Target, an Lrp/AsnC family transcriptional regulator from Myxococcia (possibly just one domain): MTGAYVLINCSAGKTAEVVRALRRQGLREVRAVAGIYDIVAYVEARTPSQIGDLVVRKIQSLDGIERTMTMVSVRL

Starting binder, a 122-residue nanobody: QVQLVESGGGSVQPGESLRLSCQASGRFFSKSIMAWYRQAPGKQRELVARITPGGSTTYGDSAWGRFTISRDNTRNTVYLQMTSLNVEDTAVYYCNGQELLSPAFEAYRLYWGRGTQVTVSS

Predicted complex (target, then binder):
Amino acid sequence: MTGAYVLINCSAGKTAEVVRALRRQGLREVRAVAGIYDIVAYVEARTPSQIGDLVVRKIQSLDGIERTMTMVSVRL
Amino acid sequence: QVQLVESGGGSVQPGESLRLSCQASGRFFSKSIMAWYRQAPGKQRELVARITPGGSTTYGDSAWGRFTISRDNTRNTVYLQMTSLNVEDTAVYYCNGQELLSPAFEAYRLYWGRGTQVTVSS
């Protein structure tokens, strides 16, 4: 299993709508945050390639998202 | 400013083909991931096809085997060739561009076109 944090910036006033839409997509670990990003989500998949596919299919498809950044977890 | 302009939508009968085009402005195209998404009435927007700057492609489940994405970097244009269309392909098709901001963090800025309507009906 590969984990990743996805940092999201939204269009002005869209953060709550995007959080709800992400949860409807089945993402359970979604938080609105204060800072330079608006939302942090945590996702898991079998491979880093599948994380990329999940981001494209479930996250980047949503209206109101302007930027995404994906940080794949590494083992230390 | 980046603009994405779709064309080639229209009404067709089941079994027919259409080719969608999306022309991008500016210098970002040759280094950007380009994609087509679609949204049917009452449904969530879904990935149709995606193509990297190097030409690697990924297809959504509904498009696999029937649709082909391609790009022409000299014309800043991405295409979606759709064949064997059926009624369930009726949707607004959106061009999407993903400008890489940082390769170290897989950070992208997203751009959307206005969409072009495809209607499949007998």
């Amino acid at each position: 299993m590969t984990g990743a944090y996805v940092l999201i910036n939204c269009s002005a006033g869209k953060t709550a709508e995007v959080v709800r839409a992400l949860r409807r997509q089945g993402l359970r670990e979604v938080r609105a945050v204060a800072g330079i990003y608006d939302i942090v989500a945590y996702v898991e998949a079998r491979t880093p390639s599948q994380i990329g596919d999940l981001v494209v299919r479930k996250i980047q498809s949503l209206d109101g998202i302007e930027r995404t950044m994906t940080m794949v977890s590494v083992r230390l | 400013q980046v603009q994405l302009v779709e064309s080639g939508g229209g009404s067709v009968q089941p079994g027919e083909s259409l080719r969608l085009s999306c022309q991008a402005s500016g210098r970002f195209f040759s280094k950007s991931i380009m994609a087509w998404y679609r949204q049917a009435p009452g449904k969530q927007r879904e990935l149709v096809a995606r193509i990297t700057p190097g030409g690697s492609t990924t297809y959504g489940d509904s498009a696999w085997g029937r649709f082909t994405i391609s790009r022409d970097n000299t014309r800043n244009t991405v295409y979606l060739q759709m064949t064997s269309l059926n009624v369930e392909d009726t949707a607004v098709y959106y061009c999407n561009g993903q400008e890489l901001l940082s390769p170290a963090f897989e950070a992208y800025r997203l751009y959307w076109g206005r969409g072009t309507q495809v209607t499949v009906s007998s």

The site spans a helical patch on the target (including D53, V56, R57 and Q60), a loop (S61 to I65) and a strand (E66 to T70). At the start, the nanobody's framework and CDR2 lie against the helix and loop, while CDR3 pairs backbone to backbone with the strand. Numbering is sequential along each chain, not an antibody scheme. Nothing here has been measured: every structure and every effect is a prediction.

Each candidate is compared with the reference, the best design so far, and all changes are in the binder.

The first candidate is L110→R, in CDR3. The leucine rests against the target's Q60, I65 and E66, and its backbone hydrogen-bonds to that of E66. It seems that arginine here is unfavorable to predicted binding. The complex no longer has a trustworthy pose, so there are no new contacts to read. A long, charged side chain probably makes a poor neighbor for I65, even with an acid nearby.

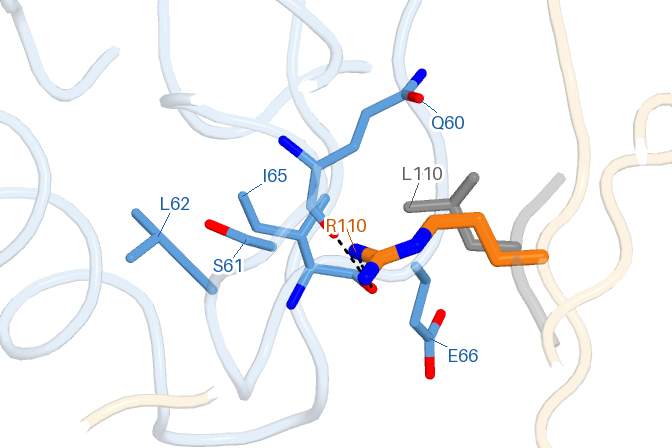
L110→R near target Q60, I65 and E66, with the old side chain gray, the new one orange and target residues blue. Throughout, dashed lines are the polar contacts of just the one model drawn; the text goes by what most predictions agree on, which may be fewer bonds.

Consider Q98→Y, where the CDR3 glutamine only grazes the target's Q60. Relative to the reference, predicted affinity is lowered. The binder cannot be placed with confidence. The ring may crowd the interface or disturb the base of CDR3, but that is a guess.

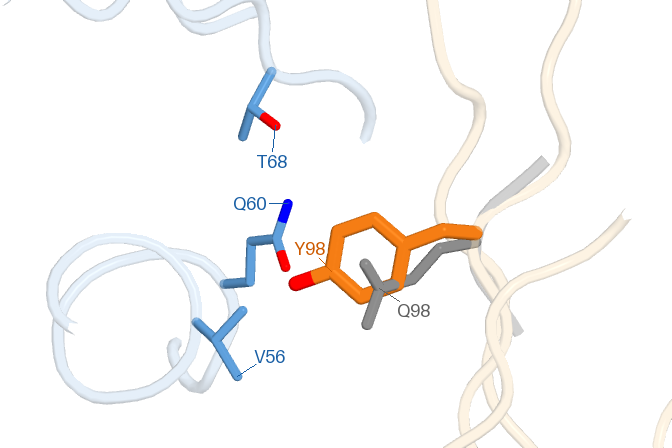
Q98→Y laid onto the earlier design's pose, with target V56, Q60 and T68.

L110→M puts another hydrophobic residue in place of the leucine touching target Q60, I65 and E66. This weakens modelled binding, and the pose is again uncertain. Greasiness alone appears insufficient, perhaps because flexible, unbranched methionine fills the space differently.

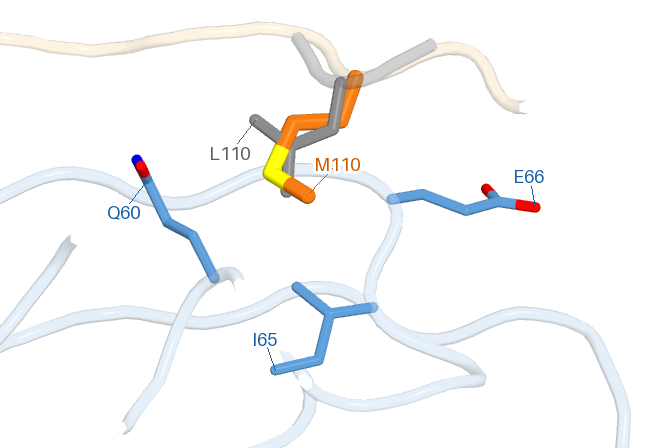
L110→M beside target Q60, I65 and E66.

L110→V tries a shorter branched side chain against the same three target residues. For this variant, the interface is predicted to bind worse. No dependable pose emerges. Valine may fall short of the surface leucine reaches, so the starting design remains the reference.

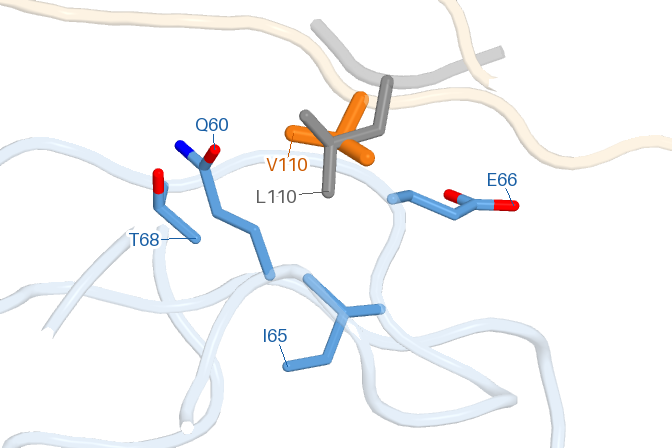
L110→V with target Q60, I65, E66 and T68.

Next is A107→E in CDR3, where alanine touches the target's M69. It seems that glutamate is favorable to predicted binding, and this becomes the reference. E107 still touches M69, but also lies along the target's R67, forms a salt bridge with it and hydrogen-bonds to the target's Y37. Elsewhere, binder L101 gains contact with R67 while binder R109 stops packing against it. The likely benefit is that R67, previously beside a like charge, now has an acidic partner.

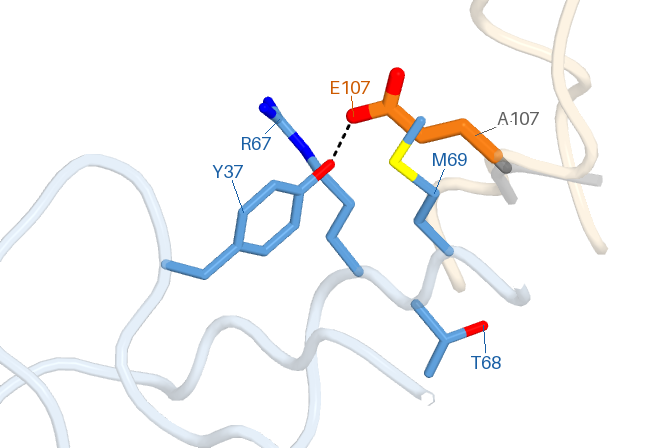
A107→E among target Y37, R67, T68 and M69.

Consider I33→P in CDR1, where isoleucine has no lasting contact with the target. Predicted affinity is raised over the reference, and the change is kept. Proline makes no steady contact either, though binder L110 regains the contact with target I65 that it had at the start. The effect is presumably indirect, perhaps because proline restricts the backbone to a useful shape.

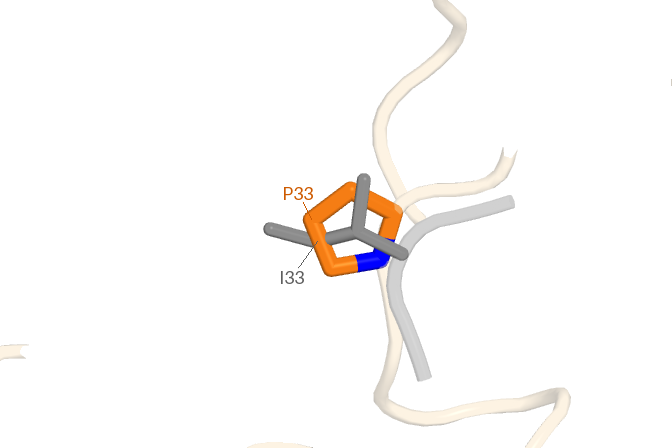
I33→P, with no target residue close enough to draw.

E106→Q removes a charge from a CDR3 residue whose backbone hydrogen-bonds to that of target T70. The change weakens binding in the model. Glutamine keeps that same bond, so the contacts don't explain the loss. The negative charge might help at longer range on this arginine-bearing site.

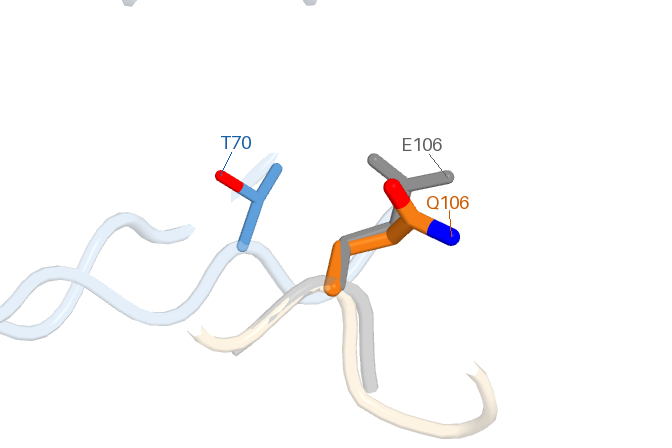
E106→Q next to target T70.

T58→L is in CDR2, where threonine just brushes the target's R57. With this variant, the interface is computed to bind better, making it the new reference. Leucine settles against D53, V56 and R57 on the target helix. It probably adds buried nonpolar surface, covering the valine and the hydrocarbon portions of the two charged side chains.

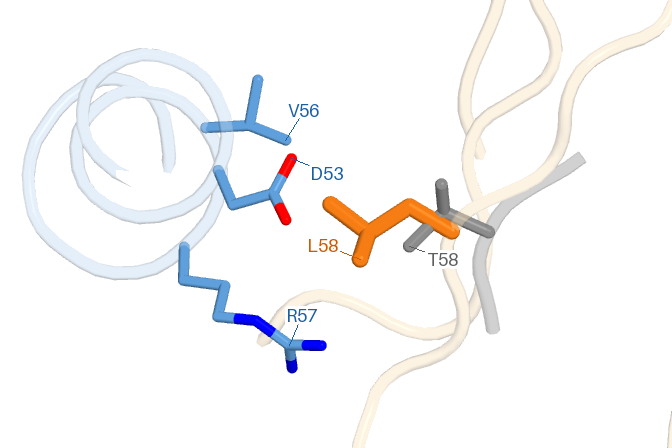
L58 replacing threonine beside target D53, V56 and R57.

F105→M replaces a CDR3 ring that lies against the target's M69. This seems about inconsequential for predicted binding, so F105 stays. Methionine touches M69 too, suggesting that the contact doesn't require an aromatic ring.

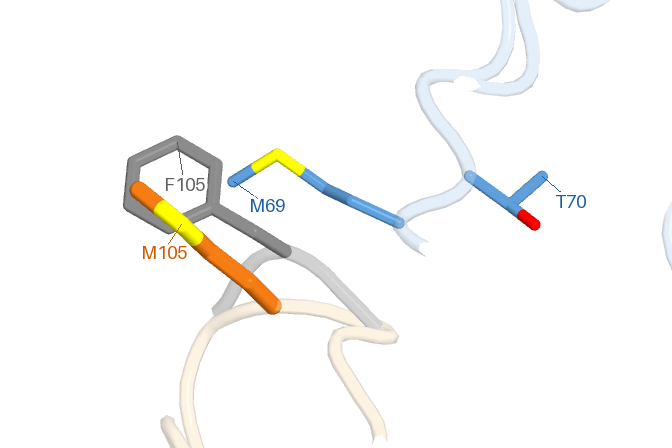
F105→M with target M69 and T70.

Consider L58→A, which trims the side chain covering target D53, V56 and R57. Against the reference, predicted affinity is lowered sharply. Alanine holds no steady contact with the target, most likely because a lone methyl group cannot reach the helix.

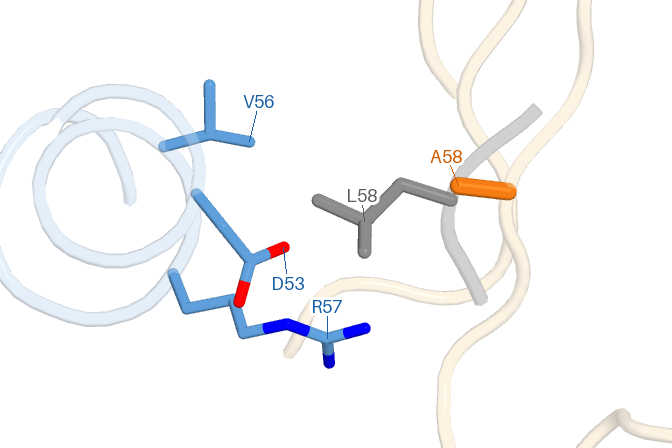
L58→A opposite target D53, V56 and R57.

L58→Y offers a large aromatic side chain to the three helix residues that leucine touches. It greatly weakens modelled binding. Despite its size, tyrosine makes no lasting contact, so reach is probably only part of the requirement. A rigid, flat ring may be unable to lie where leucine does.

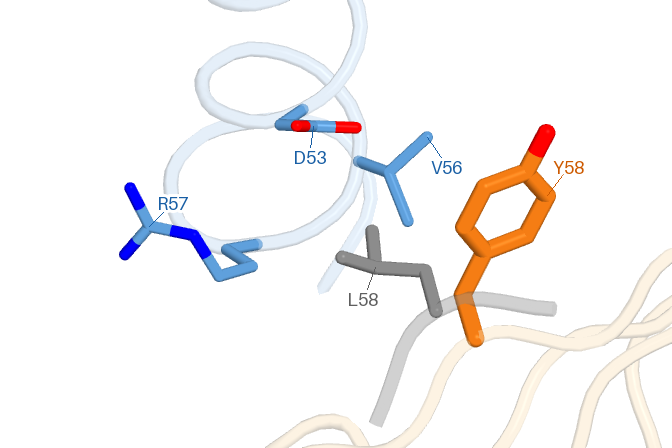
L58→Y near target D53, V56 and R57.

L58→F presents the ring without its hydroxyl in place of leucine's contacts with target D53, V56 and R57. For this variant, the interface is predicted to bind far worse. Phenylalanine only skims D53. Since both aromatics lose the packing, ring size or shape is a likelier cause than tyrosine's polarity.

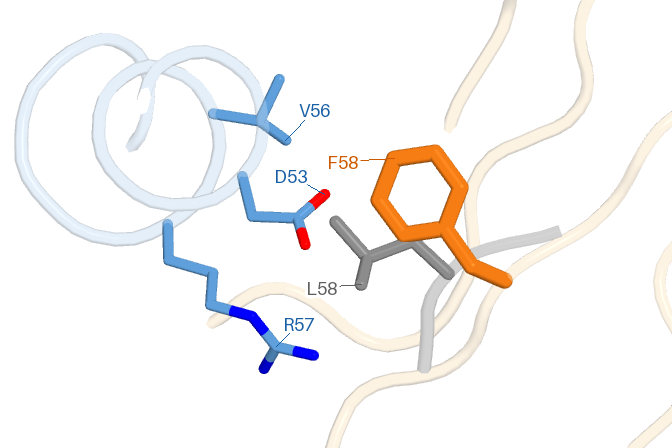
L58→F by target D53, V56 and R57.

F29→L and S32→N come together in CDR1, where neither original residue touches the target steadily. The pair appears favorable to predicted binding, and both changes enter the reference. Neither new residue makes a steady contact, so the interface offers no explanation. An effect on loop conformation is possible, and neither change can be credited separately.

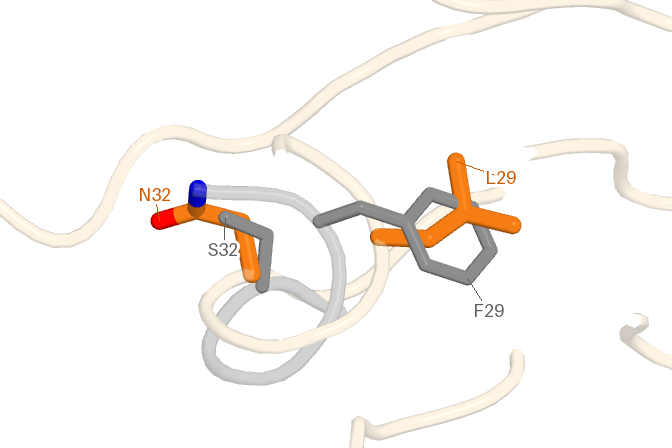
F29→L and S32→N, with no target residue near enough to show.

Consider R109→H in CDR3, where the arginine sits close to the like-charged R67 of the target. Predicted affinity is neither appreciably raised nor lowered, and R109 is retained. Histidine makes only glancing contact with target E66 and R67. Removing the apparent repulsion may gain little because binder E107 already pairs with R67.

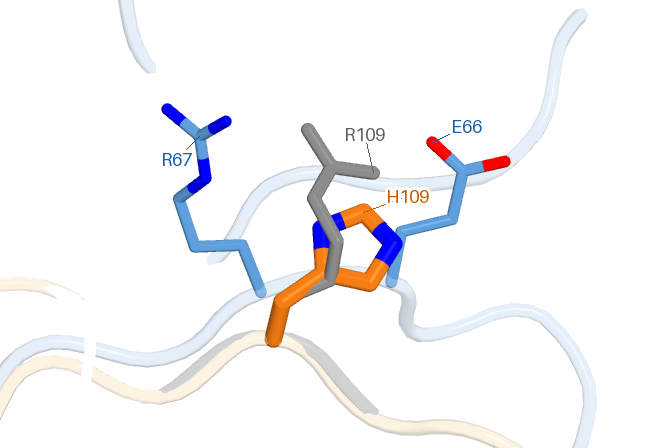
R109→H alongside target E66 and R67.

Another candidate combines L58→V with F105→H. The leucine covers target D53, V56 and R57, and the phenylalanine touches target M69. Together the changes weaken computed binding. V58 barely reaches D53 and R57, and the binder's own Y37 loses contact with target Q60. H105 keeps the M69 contact and makes a backbone hydrogen bond with target T70. Lost packing at 58 would fit the other substitutions there, but this pair doesn't isolate the cause.

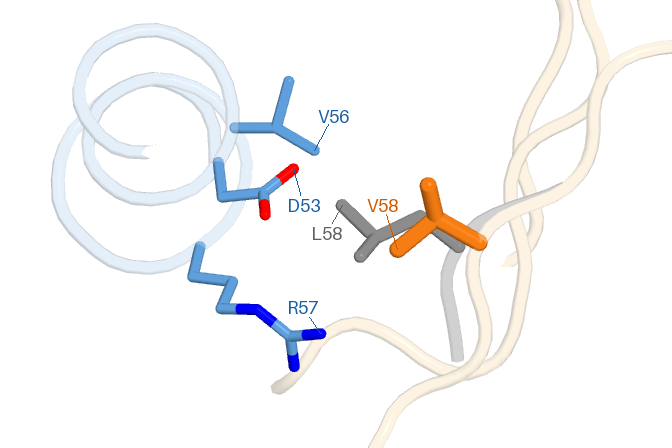
L58→V with target D53, V56 and R57.

L110→E puts an acid in place of the leucine resting on target Q60, I65 and E66. For this variant, the modelled interface binds much worse, and no reliable pose is found. A carboxylate would plausibly be costly to bury against I65 and be repelled by E66. With arginine, methionine and valine also losing, the spot seems to select for leucine's shape as well as its nonpolar character.

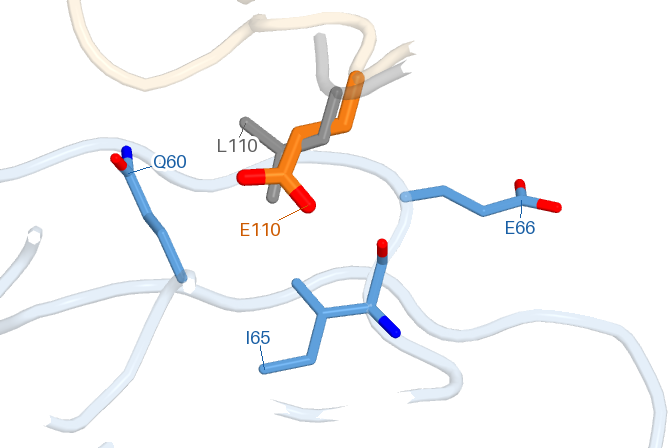
L110→E laid onto the earlier design's pose, with target Q60, I65 and E66.

The best design overall carries F29→L, S32→N, I33→P, T58→L and A107→E. It is predicted to bind far better than the start, with a confidently modelled interface.

Its sequence: QVQLVESGGGSVQPGESLRLSCQASGRFLSKNPMAWYRQAPGKQRELVARITPGGSTLYGDSAWGRFTISRDNTRNTVYLQMTSLNVEDTAVYYCNGQELLSPAFEEYRLYWGRGTQVTVSS

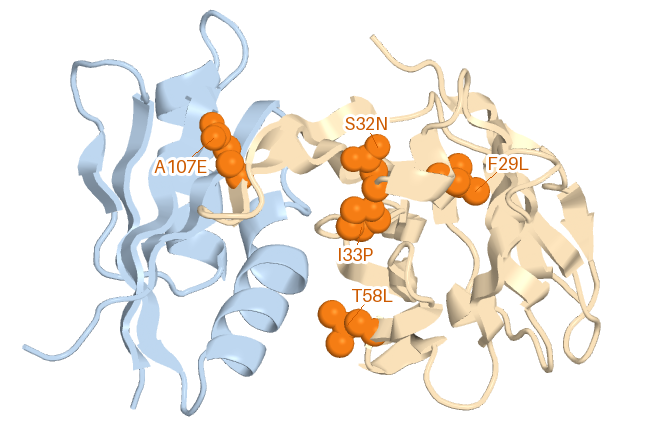
The final complex, with the target pale blue, the binder pale orange and side chains that differ from the start as orange spheres.

For this target, the predictions favor a CDR3 that pairs with the exposed strand, through backbone bonds from binder 106, 108 and 110 to target T70, T68 and E66. They favor leucine at 110 against target Q60, I65 and E66, and leucine at 58 against target D53, V56 and R57. Glutamate at 107 suits the target's R67 and Y37, and glutamate is preferred to glutamine at 106. There is more freedom at 105, where phenylalanine or methionine serves against target M69, and at 109, where histidine does about as well as arginine.

Binder Y37, R45, L47, R50, Y59 and W112 complete the modelled grip on the helix and loop, including a salt bridge from R45 to target D63, though none was varied. In CDR1, P33 and the L29/N32 pair are favored without steady target contact. The predictions argue against tyrosine at 98, small or aromatic side chains at 58, and replacing L110, whether with a charge or with methionine or valine.